A methionine flanked by two glutamines lay at the heart of the site on our target, a peptidyl-prolyl cis-trans isomerase.

The target's sequence was: MASTSTGLPPNWTIRVSRSHNKEYFLNQSTNESSWDPPYGTDKEVLNAYIAKFKNNGYKPLVNEDGQVRVSHLLIKNNQSRKPKSWKSPDGISRTRDESIQILKKHLERILSGEVKLSELANTESDCSSHDRGGDLGFFSKGQMQPPFEEAAFNLHVGEVSNIIETNSGVHILQRTG

The starting minibinder, 65 residues long, was: QNQGSGRREITLEEIKELAKELEMVLPPEVEEEIKRRGLKYITEENLREVFKNFPAQLAFLLDIL

Predicted structure:
Amino acid sequence: MASTSTGLPPNWTIRVSRSHNKEYFLNQSTNESSWDPPYGTDKEVLNAYIAKFKNNGYKPLVNEDGQVRVSHLLIKNNQSRKPKSWKSPDGISRTRDESIQILKKHLERILSGEVKLSELANTESDCSSHDRGGDLGFFSKGQMQPPFEEAAFNLHVGEVSNIIETNSGVHILQRTG
Amino acid sequence: QNQGSGRREITLEEIKELAKELEMVLPPEVEEEIKRRGLKYITEENLREVFKNFPAQLAFLLDIL
């Protein structure tokens, strides 16, 4: 549904400058930022999005049912509530710090465009959603663990999160709807 | 091969306690479906059936149960 699209080209998302109380645009691949929309922006879609975004308390827009769609890559560790998975049925011994380092390398590859999150999730994610590219489908507030929910609802469509920790392990999220 | 591979029978009360512990809301229609089916114990198979409309929660529950 186009109503949640930002109109920005791939790898670009919206941030709010706290010092200027104004939105700006960030390329997650290059870390380039700009007050002006980048080349390739659908300005009509973006302008409509920004107007609604401002009226929504500077929170990313959700669909008419209050839902977001997210794909994620989960790396479990020995402190996960269940330290085993389809990949490691006999147990997972890596430490929390090791799992974070694994995800940092994956995040670099995702942000650089070398590989998509969905492609990595198929082989690397400890979650049962791995065989769907990490796709969790749409969900509402209250349905996920709070750290995951907070991250998910703070993403614009297309945006990739930082590393998020839950009782399941450590995650990278990408909002897809 | 995956029979008994880390799946134990879980009660509705245990799922409700886990959801409360993790601050996740158990959808009312999931609880109604469990009661309608008369399930005392939740297995992986019937968990997938009762959560078929909540795939994100299903994925997380499978990861922690």

Every structure was modelled, and every effect was computed from interface scores rather than measured in the laboratory.

That methionine was M144, and the binder's M24, A56 and F60 gathered around it. Residues numbered up to 65 here belong to the binder, and higher numbers to the target. Each mutant was compared with the reference, the best design so far, which at first was the starting sequence.

The first mutant carried M24T, A56I and L65Q, and was predicted to bind far more weakly. In the reference, A56 of helix 4 nestled against the target's L136, F139 and M144, with a backbone hydrogen bond to L136. Isoleucine may have been too bulky there, though no reliable complex emerged to show it.

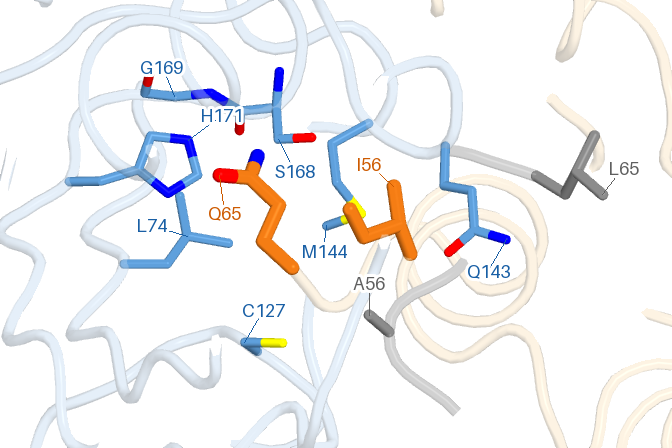
A56I and L65Q are laid onto the reference's pose near target residues L74, C127, M144 and S168, with old side chains gray, new ones orange and the target's blue. Each close-up shows one of several predicted models, with close polar atoms joined by dashes; some don't hold up in repeat predictions, and the text doesn't count them.

Next came M24Y, Q57I and I64M, which were expected to hurt badly. Q57, in helix 4, had hydrogen-bonded to the backbone of the target's Q143, which an isoleucine side chain cannot do. The mutant could not be placed with confidence, so that loss was only a possible cause.

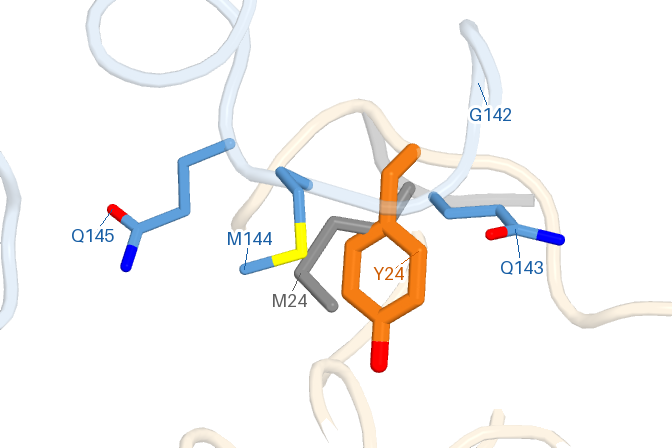
M24Y is shown beside target residues G142, Q143, M144 and Q145.

With R7K, E21R and A56V, the design was far inferior by the score. Its binding mode was uncertain, but valine may have crowded the alanine's niche, and arginine in helix 1 may have been repelled by the target's R81.

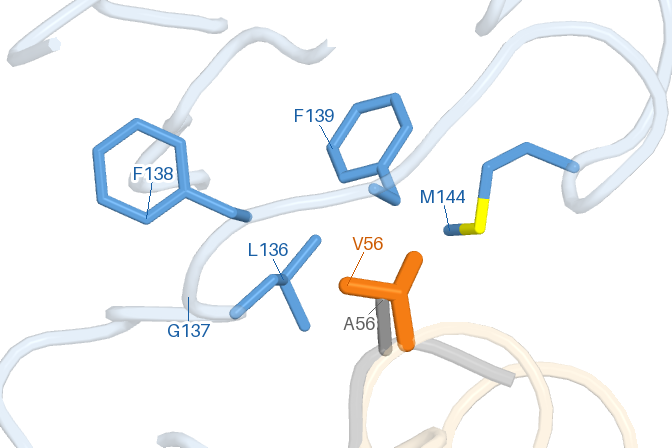
A56V is laid onto the reference's pose near target residues L136, F139 and M144.

Combining R7K, M24L and Q57F was predicted to impair binding severely. Loop residue M24 had rested along the target's Q143 to Q145, where branched leucine might fit differently, and phenylalanine could not supply the Q57 hydrogen bond. No dependable structure settled which mattered.

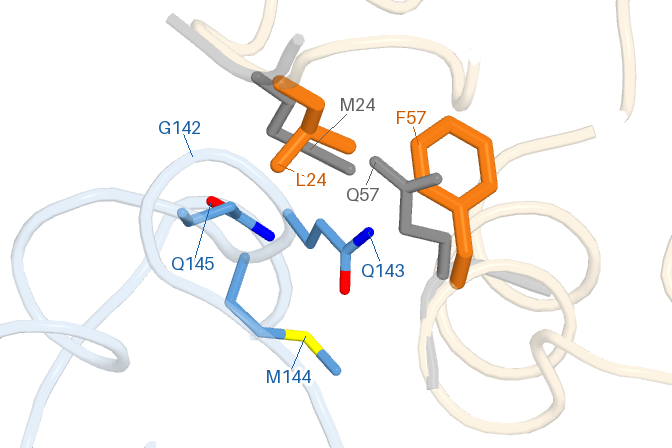
M24L and Q57F appear with target residues G142 to Q145.

The mutant with L12E, L39D and A56E was expected to hurt binding greatly. Its placement was unresolved. Neither leucine had steadily touched the target, so charges there perhaps disturbed the binder's own fold, while glutamate at 56 would have faced a greasy patch.

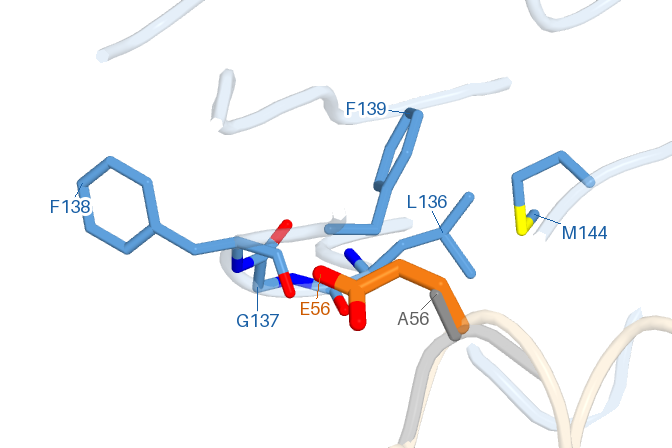
A56E is overlaid on the reference's pose beside target residues L136, F139 and M144.

For L18G, E23R and A59L, the prediction was much weaker binding. L18 had leaned on the target's R81 and E23 on P146, while A59 had only grazed C127, S128 and L136. Glycine removed a packing side chain and may have loosened helix 1, but no trustworthy complex was obtained.

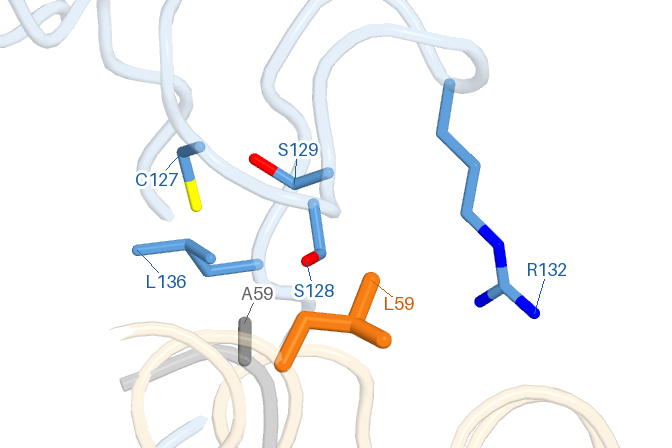
A59L is shown among target residues C127, S128, S129 and L136.

E21D, L62F and D63Y together were far inferior by the score. D63, late in helix 4, had touched the target's C127 and hydrogen-bonded with K76 and S128. A tyrosine ring may not have fitted that polar corner, although the mutant's position remained uncertain.

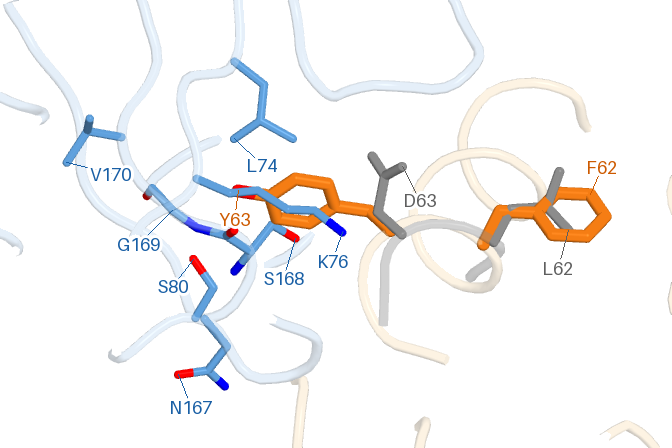
D63Y and L62F are laid onto the reference's pose near target residues L74, K76 and S168.

Then came M24F, V25I and F54Y, which were predicted to improve binding. All three lay in loops. Y54 settled against the target's Q143, which phenylalanine had only brushed, and I25 kept the backbone hydrogen bond to G142. Yet F24 made lighter contact than methionine had, L22 lost Q145, and F60 lost F148 and H171. Tyrosine's ring and hydroxyl may have suited the polar glutamine, but the contacts explained the gain only partly, and no change was tested alone. This mutant became the reference.

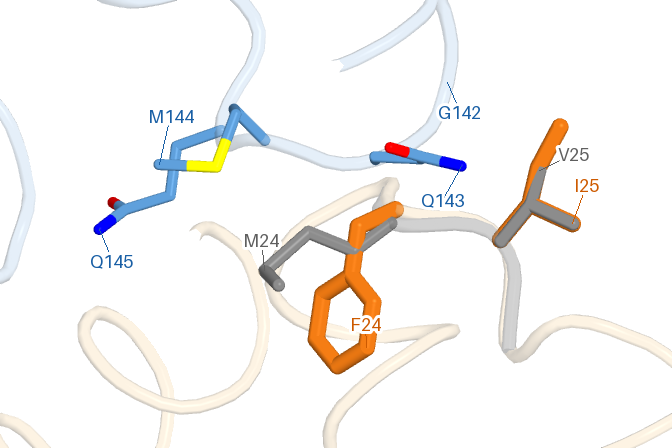
M24F and V25I are shown with target residues G142 to Q145.

On that background, F24L, Q57Y and A59V were expected to hurt considerably. No convincing complex emerged. F24 had made only slight contact, so losing the Q57 hydrogen bond to Q143 was a plausible cause, as was putting valine, a poor helix former, into helix 4.

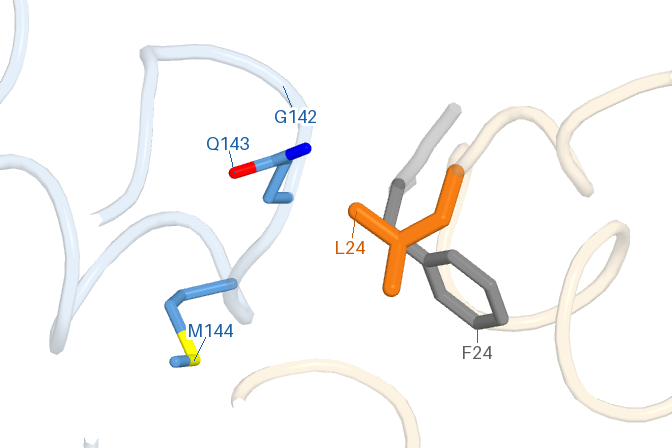
F24L appears beside target residues G142, Q143 and M144.

The mutant bearing S5E, E14R and Q57L was predicted to bind more weakly. Here the new contacts could be read. L57 lost the hydrogen bond and merely skimmed Q143 and M144. R14, in helix 1, brought positive charge close to the target's R81, and I64 lost a backbone hydrogen bond to that same arginine. Any of these could have contributed.

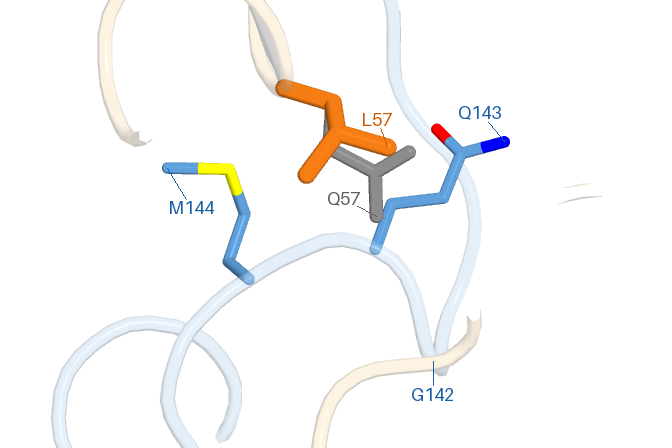
Q57L is shown with target residues G142, Q143 and M144.

G6W, L18V and A59M together were superior by the score. W6 found no lasting contact, and V18 rested on R81 as leucine had. M59, however, lay against the target's S128, S129 and L136, a surface alanine had scarcely reached. Its long, flexible chain probably filled spare room, though that effect was not isolated. All three changes were carried into the new reference.

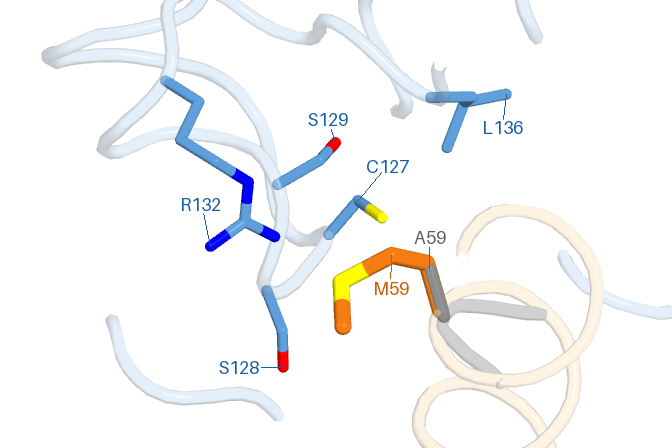
A59M is shown among target residues C127, S128, S129 and L136.

V18L, L22G and M59D were predicted to impair binding sharply. The first change simply restored an earlier residue. Glycine, though, removed the helix 1 side chain that in this reference touched Q145 and N167, and aspartate offered a short, charged group to hydrophobic L136. Both were suspects, with no reliable model to separate them.

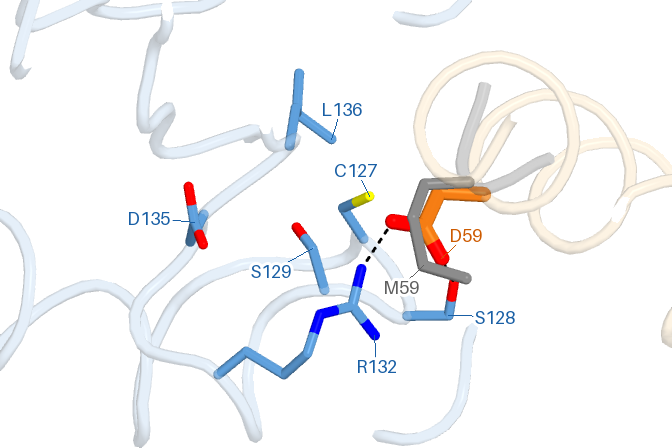
M59D appears with target residues S128, S129, D135 and L136.

Changing to R7K, E21I and L22G was expected to hurt a great deal. In the reference, E21 formed a salt bridge with the target's R81, which isoleucine could not keep. Together with glycine at 22, that may have unmoored helix 1, though the mutant's arrangement was unresolved.

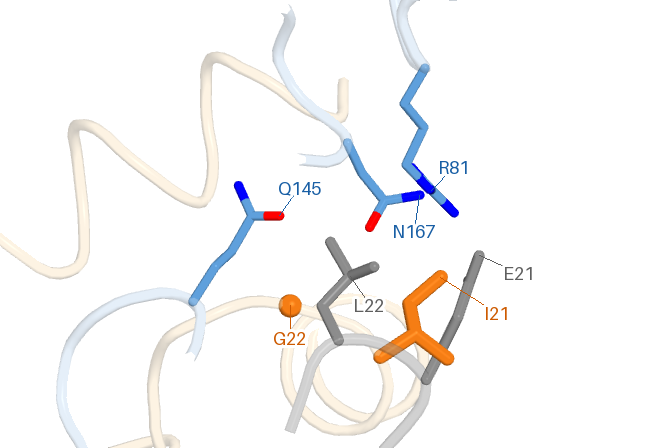
L22G and E21I are laid onto the reference's pose by target residues R81, Q145 and N167.

With A56I, L62F and D63E, the mutant was predicted to bind far more weakly. All three positions had made hydrogen bonds through their backbones, to L136, K82 and K76 respectively. Larger side chains might have pushed helix 4 out of reach, but no credible placement confirmed this.

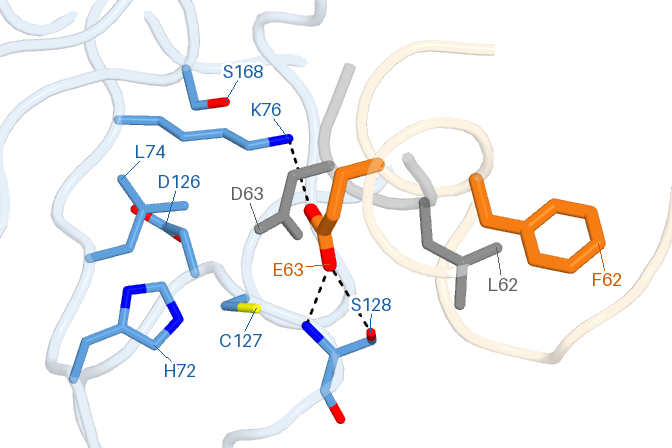
D63E and L62F are shown near target residues L74, K76, C127 and S168.

The combination of R7L, L22F and F60E was far inferior by the score. F60 had lain against M144 and Q145. E60 kept M144 but paired with R81, F22 also moved onto R81, and the binder shifted. D63 gained salt bridges to K76 and R81, while V18 and E21 lost R81 and E23 lost P146. The new charge pairs apparently could not repay the disrupted fit.

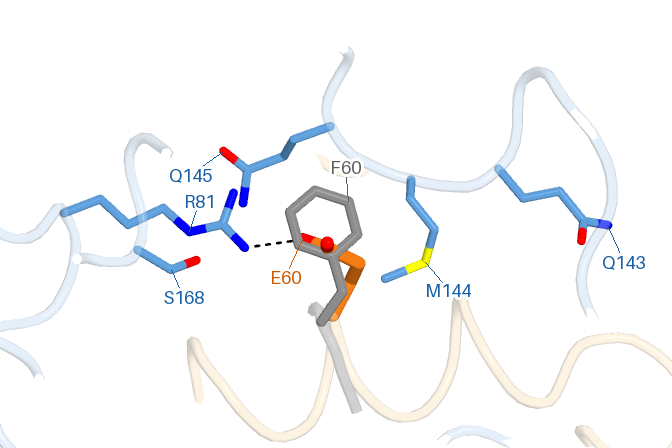
F60E is shown with target residues R81, M144 and Q145.

The best design overall therefore carried G6W, L18V, M24F, V25I, F54Y and A59M. It was predicted to bind far more tightly than the start, with a confidently modelled interface.

Its sequence was: QNQGSWRREITLEEIKEVAKELEFILPPEVEEEIKRRGLKYITEENLREVFKNYPAQLMFLLDIL

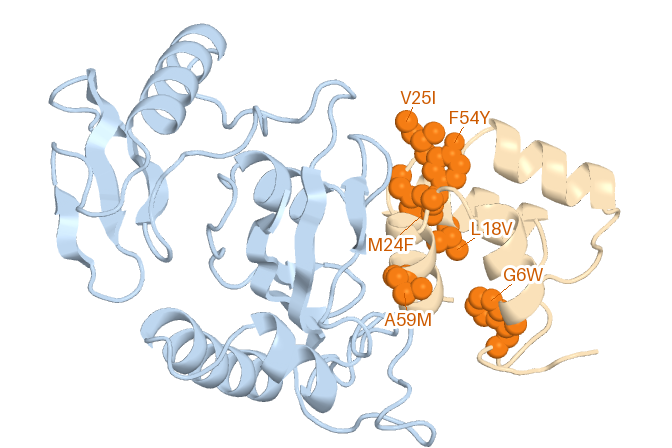
The whole final complex is shown with the target pale blue, the binder pale orange and the side chains that differ from the start as orange spheres.

So what did this target want? The predictions favored a closely fitted helix 4: small alanine at 56 against L136, F139 and M144, glutamine at 57 to hydrogen-bond with Q143, flexible methionine at 59, phenylalanine at 60 over M144, and compact aspartate at 63. From helix 1, they favored hydrophobic side chains at 18 and 22, with glutamate at 21 facing R81. From the loops, they favored a backbone bond between 25 and G142, and aromatic rings at 24 and 54, specifically phenylalanine and tyrosine.

They disfavored mutants that enlarged 56 or 63, replaced the amide at 57, put acids at 59 or 60, introduced glycine into helix 1, or added positive charge near R81. Because the changes always came in threes, each of these preferences remained an inference.